The target was a DinB-like domain-containing protein from Chitinophaga caeni.

Target sequence: MENNFYMFKQQFTYFEDALQDLENAIATFNDQNFNTKPAEGAWSAGQVVEHLIKSSDGLDALMINPVTKTQRDPLEKIPLIESVFLDFEAKYKAPEFNTPSEEPKDKTLLLHQILENYRNFRETYLQLPPGELCTGFEVPTMGTFTRAEWLAFVRCHTTRHTRQLRNIFNTV

Starting minibinder: EPDPGDTPEERRLRYRLFLLFSEMLMLELDSGRISRREFRRAVRRIARKVGEEALAEEVFRSVAQ

Backbone model:
Amino acid sequence: MENNFYMFKQQFTYFEDALQDLENAIATFNDQNFNTKPAEGAWSAGQVVEHLIKSSDGLDALMINPVTKTQRDPLEKIPLIESVFLDFEAKYKAPEFNTPSEEPKDKTLLLHQILENYRNFRETYLQLPPGELCTGFEVPTMGTFTRAEWLAFVRCHTTRHTRQLRNIFNTV
Amino acid sequence: EPDPGDTPEERRLRYRLFLLFSEMLMLELDSGRISRREFRRAVRRIARKVGEEALAEEVFRSVAQ
């Protein structure tokens, strides 16, 4: 119980830090290089942010209901989540349906949209017990997540794409 | 237009979950954490849940055999 309280606070601090790092990475771009592709077939920074908006929209709903109390360690799946998203040697090619549009992206607009999505997720998380199991969706290969595990999932996905943004900035 | 059988809100959430988890599953496959069989089964399972079986084939094409 005491360890869980401290560990929940630590996970929340990591999440807050990841959001700030994303915002800082986006801020390094100007209007022109935000839309410059670093290589043929690669995404621009604007396209990466569009992907984050698409993949984060509405996720707060998963944490509201249905939920149940659990006796398992409410943080036990976090190392697995980290191992998947923070292995930067693993790569994938986006499927056609997940390919961002080719139109130039408005940095100010997309920043507002992504921050709104993360704010909604953050506010929902803070209002609810972090150790409850969110039973409305079974994560493939990982099972059901607690709210704290969803927080870590969003953190790790965000962290991976923030690294992508910094790599783009170093090229464009 | 809305897909038959779902509310617009439910469909949007399920589609977003498919986007997010196809990314996760492709990373798991590339890192060797899951087999190709496990990957294909998981992708098809999610695609059925969201009513987007055609999107599973797009995922499979993107990872190339």

All structures and binding changes described here were computed predictions, not measurements.

## Variant 1

L19Y/D30W/L55I was likely a setback for predicted binding. On the binder's first helix, Y19 added hydrogen bonds to target H51 and N98, but W30 lost the aspartate's bond to the target's K91 backbone. Binder Y15 also lost a backbone bond, and these losses may have outweighed the gains.

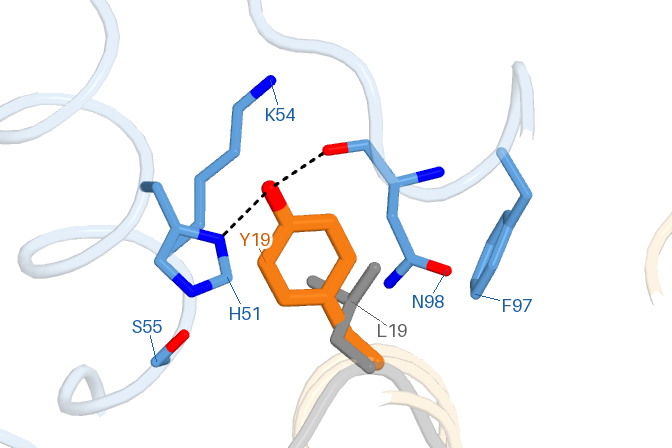
L19Y (old side chain gray, new orange) beside target H51, F97 and N98 (blue). The close-ups each come from a single predicted structure, whose polar contacts are dashed; the description keeps to bonds found in a majority of the models.

## Variant 2

In the model, L17V/K49R/E58S seemed to bind more strongly than the running best, still the starting design. On the second helix, R49 reached target G136 and F137, where lysine had made no steady contact. On the third, S58 bonded to the backbone of target E96 and F97. Removing a negative charge there may have helped binder R61 form its new salt bridge with E96. All three mutations were carried forward.

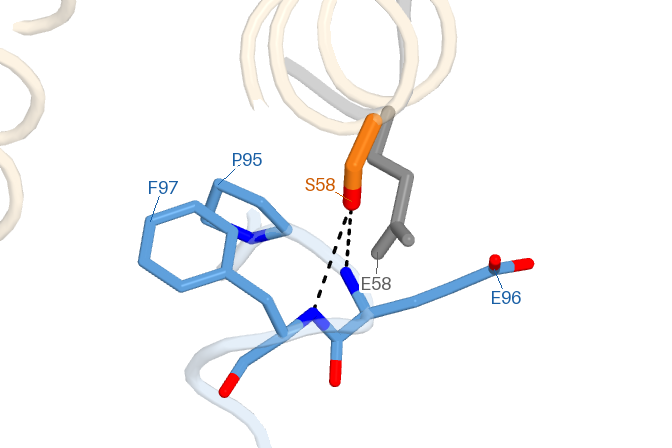
E58S beside target P95, E96 and F97.

## Variant 3

After V17T/F18M/M26Y, predicted affinity held. The polar T17 lost target L62, M18 still touched target F97, and Y26 exchanged target P95 for K91 and K93. These shifts may have balanced out, and the running best stood.

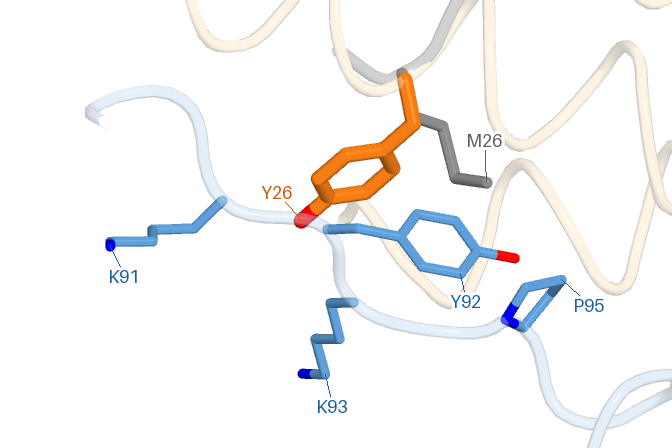
M26Y near target K91, Y92, K93 and P95.

## Variant 4

The binder was changed by L20Y/E28K/R45A, and weaker predicted binding followed. Y20 kept leucine's packing partners and K28 still bonded to target T141, but A45 lost the salt bridge to target E138. Either that loss or tyrosine's extra bulk could have contributed.

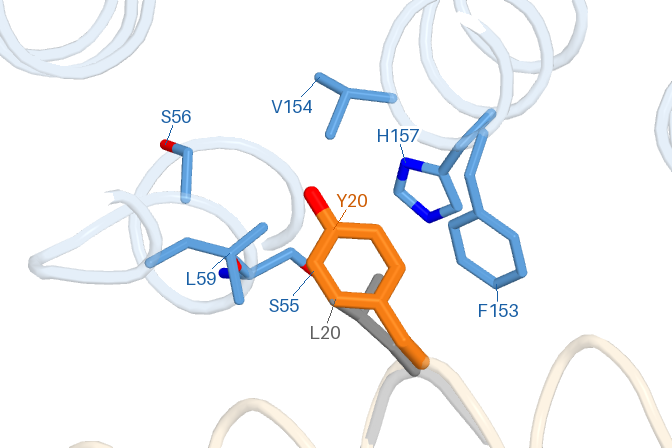
L20Y among target S55, L59, F153 and H157.

## Variant 5

E23W/L27K/V59L was likely a large setback, with no reliable complex predicted. Binder E23 had hydrogen-bonded to target H51, Y92, H157 and H161, a network tryptophan could hardly reproduce. L27K also put a positive charge where leucine had rested against target F85 and R160, so the blame could not be assigned.

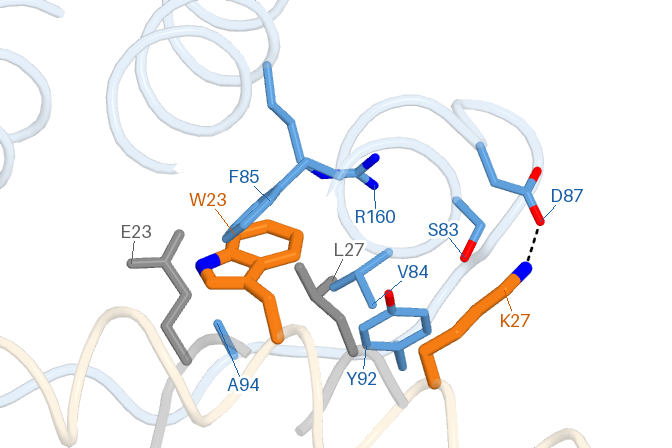
E23W/L27K with target F85, Y92 and R160.

## Variant 6

The R12Q/L25M/M26F variant appeared, as modelled, to bind less strongly than the running best. F26 traded target P95 for K93, and M25 extended to target T141. Binder F21 and M24 both lost target P140, suggesting poorer packing around that loop.

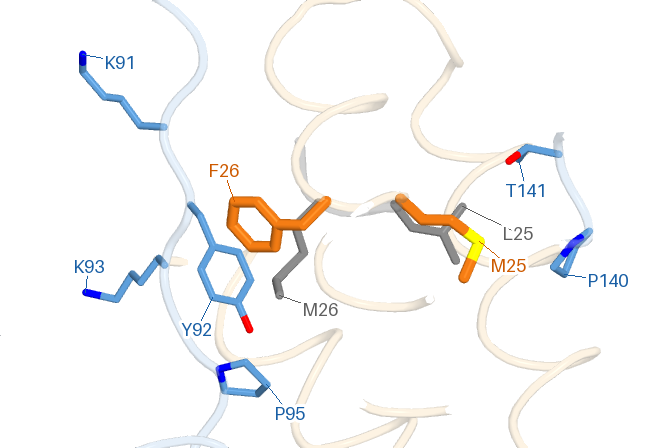
L25M/M26F with target Y92, P95, P140 and T141.

## Variant 7

As a result of F18M/E23R/M24I/R45S, predicted affinity fell sharply. The binder could not be placed reliably, leaving its new contacts unknown. Charge reversal at position 23, which had faced the target's histidines, was a plausible cause, though it was not tested alone.

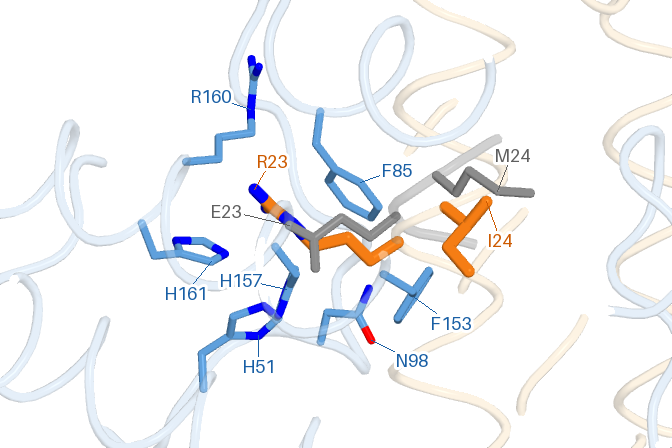
E23R/M24I with target H51, F85, H157 and H161.

## Variant 8

The binder received R12Y/R14Y/F18W/F21D, and modelled binding was greatly impaired. F21 had lain against target F137, V139, P140 and W150, whereas D21 reached only V139. A carboxylate on this hydrophobic patch was probably costly. Binder R16 also lost its salt bridge to target D57.

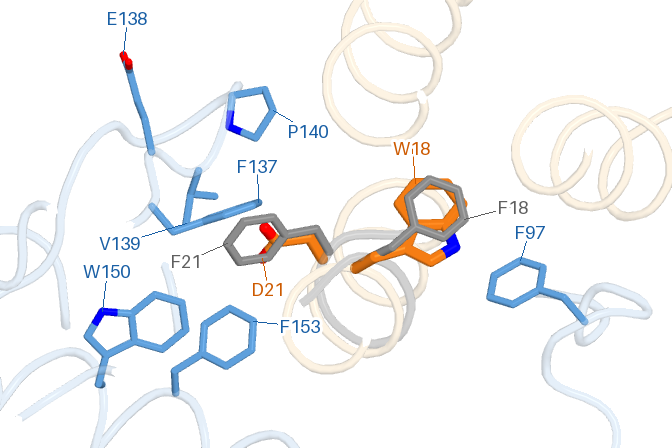
F18W/F21D with target F97, V139, P140 and W150.

## Variant 9

F21W/E23H/I34L/S58Y was likely a major setback, since prediction gave no dependable binding mode. Histidine can form hydrogen bonds but lacks the carboxylate that had engaged the target's histidines. Added bulk at binder positions 21 and 58 may also have interfered.

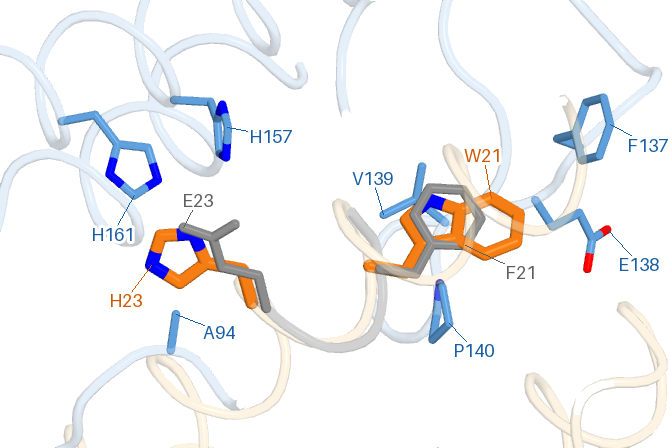
F21W/E23H with target V139, P140, H157 and H161.

## Variant 10

It seemed from the prediction that F21I/E28K/R49K bound about as strongly as the running best, which was retained. I21 kept target V139 and W150, suggesting that a sizeable aliphatic group could replace the ring. K28 preserved the bond to target T141, while K49 only grazed target G136.

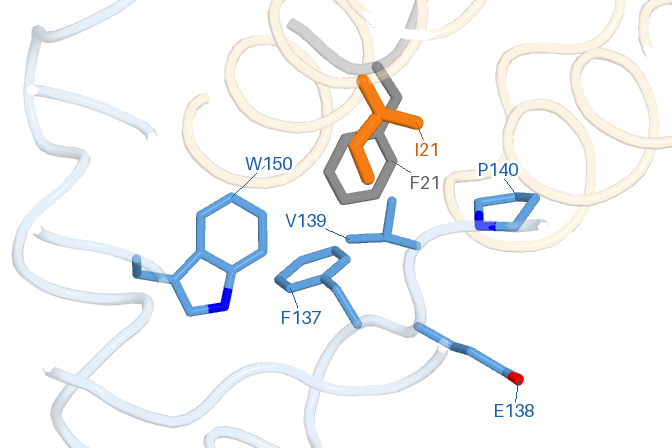
F21I beside target F137, V139, P140 and W150.

## Variant 11

With V17L/L19V/M26L/S58E, computed affinity stayed level, and the mutations were not kept. V19 shifted to target F97, and L26 preserved methionine's contacts with target Y92 and P95. E58 brought a like charge near target E96, which lost its salt bridge to binder R61. New packing elsewhere, including binder F21 against target F153, may have compensated.

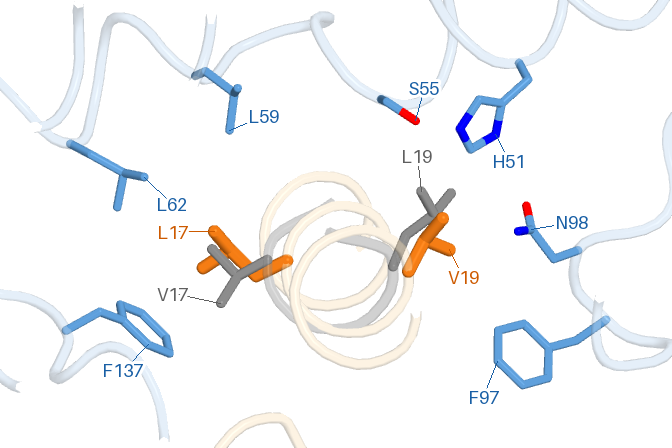
V17L/L19V with target L62, F97, N98 and F137.

## Variant 12

The binder was altered by R16H/E28G/L55V, and the predicted consequence was weaker binding. H16 kept a backbone bond to target K54 but lost the salt bridge to D57. G28, lacking a side chain, gave up the bond to target T141. Either loss could have mattered.

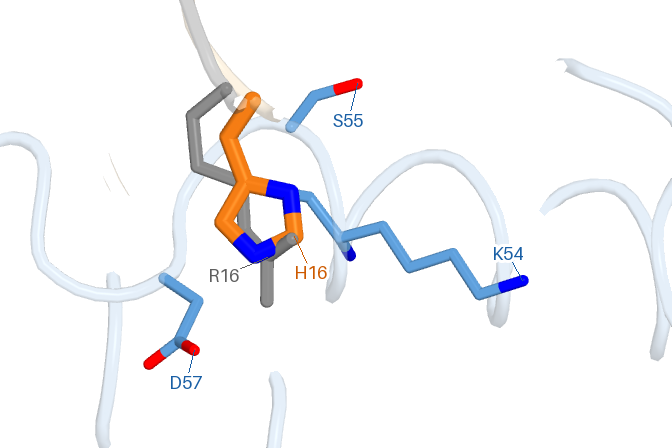
R16H beside target K54, S55 and D57.

## Variant 13

L19N/M24W/L27Y was probably a step back in modelled binding. W24 gained target I81, V84 and F153 but left V139 and P140, and binder L25 lost P140 too. New hydrogen bonds from N19 to target N98 and from Y27 to target R160 apparently did not make up for this.

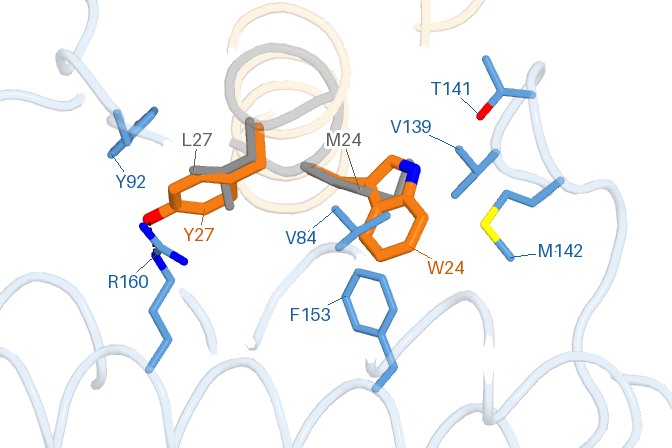
M24W/L27Y with target V84, Y92, F153 and R160.

## Variant 14

In the model, L13I/L25R/D30S seemed to bind far less strongly than the running best. I13 lost target L59 and F137, while R25 replaced nonpolar packing against target P140 with hydrogen bonds to that loop. Binder M24 lost target V139 and P140, and binder E28 its bond to T141, suggesting that arginine had unsettled its neighbours.

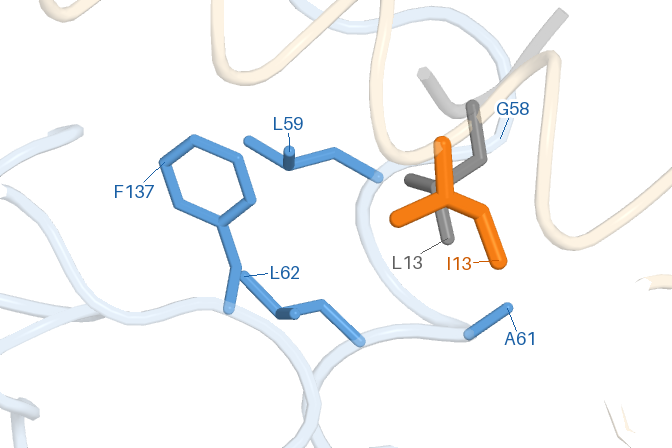
L13I near target L59, A61, L62 and F137.

## Variant 15

As a result of R16Y/S22V/E28H/I46V, expected affinity decreased. Y16 still touched target K54 and D57 but made neither arginine's backbone bond nor its salt bridge. H28 kept the bond to target T141, so position 16 was a likelier cause, consistent with variant 12.

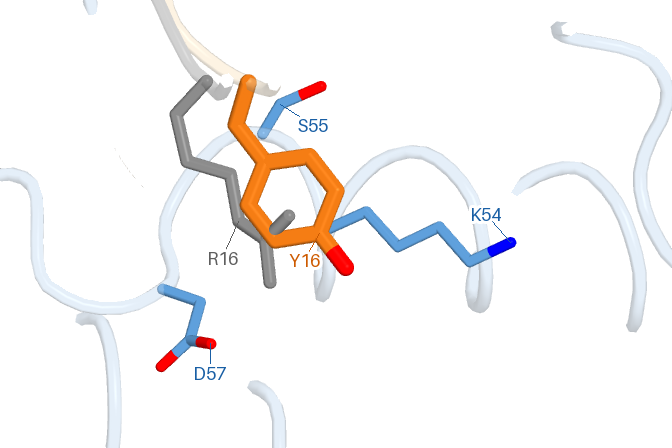
R16Y beside target K54, S55 and D57.

## Variant 16

The binder was changed by L19A/M26L/A42L/V50Y, and enhanced predicted binding followed. On the second helix, Y50 kept contact with target F137 and added a hydrogen bond to the backbone of target E138, which also gained a salt bridge from binder R49. A19 touched target F97, L26 retained target Y92 and P95, and L42 made only glancing contact. Similar mutations at 19 and 26 had brought no net gain in variant 11, pointing tentatively to Y50. This became the running best.

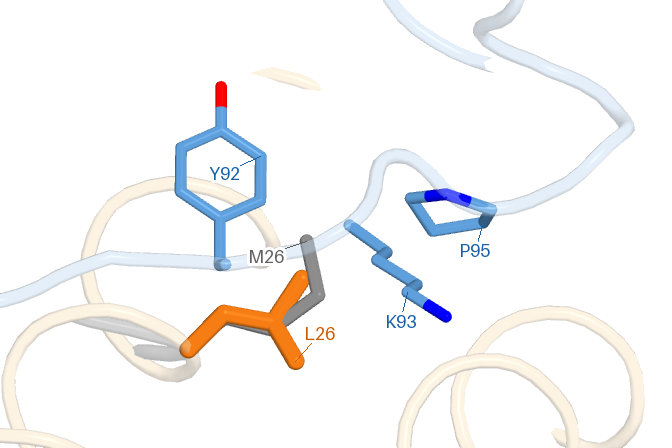
M26L beside target Y92, K93 and P95.

## Variant 17

A19S/F21V/L25H/D30E was likely a severe setback for predicted binding. V21 reached only target V139, as aspartate had, suggesting that size mattered here as well as hydrophobicity. E30 lost the backbone bond to target K91. S19 and H25 kept their contacts but set polar groups against nonpolar target residues.

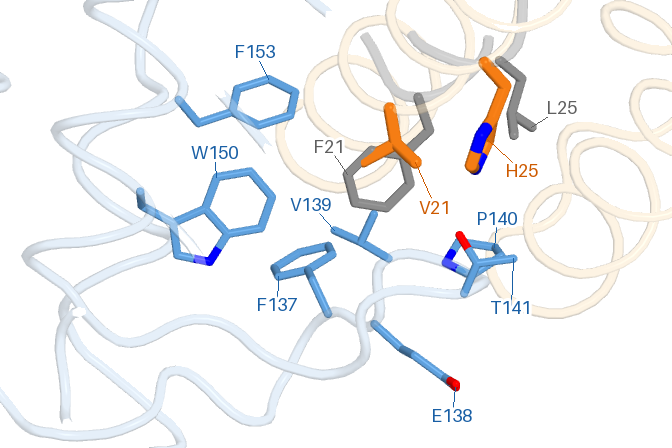
F21V/L25H with target V139, P140 and W150.

## Variant 18

As modelled, F21L/M24L/S62A appeared to bind about as strongly as the running best, and it was not adopted. L21 retained target V139 and P140, L24 retained target F85 and M142, and A62 still met target P95. Enough nonpolar packing presumably survived.

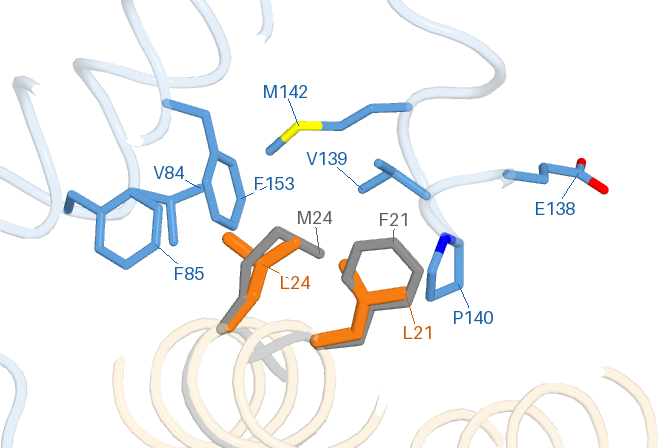
F21L/M24L with target F85, V139, P140 and M142.

## The resulting design

The best design overall was variant 16, which differed from the start by L17V/L19A/M26L/A42L/K49R/V50Y/E58S and had a confidently predicted interface.

Final sequence: EPDPGDTPEERRLRYRVFALFSEMLLLELDSGRISRREFRRLVRRIARRYGEEALAESVFRSVAQ

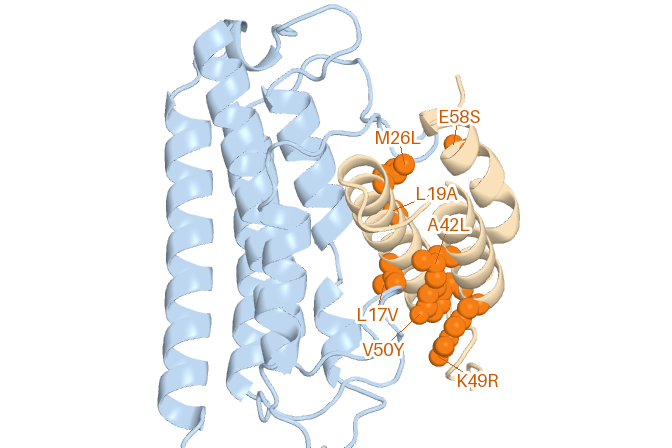
The final complex, with the target pale blue, the binder pale orange and the mutated side chains as orange spheres.

Because mutations always came in groups, preferences at single positions remained inferences. The predictions favored a first helix with glutamate at 23, bonded to target H51, Y92, H157 and H161; every variant replacing it lost a reliable binding mode. Around it they favored hydrophobic side chains: leucine at 20, 25 and 27, methionine or leucine at 24 and 26, and phenylalanine, leucine or isoleucine at 21, facing target V139. Alanine sufficed at 19.

Farther out, the predictions favored R16 paired with target D57, D30 bonded to the target's K91 backbone, R49 and Y50 engaging target E138, and a small, neutral S58 near target E96, although glutamate was tolerated there. They argued against a charged or undersized residue at 21, polar residues at 25, aromatic bulk at 20 or 24, and loss of the positive charge at 16. Extra hydrogen bonds did not reliably repay the loss of existing packing or salt bridges.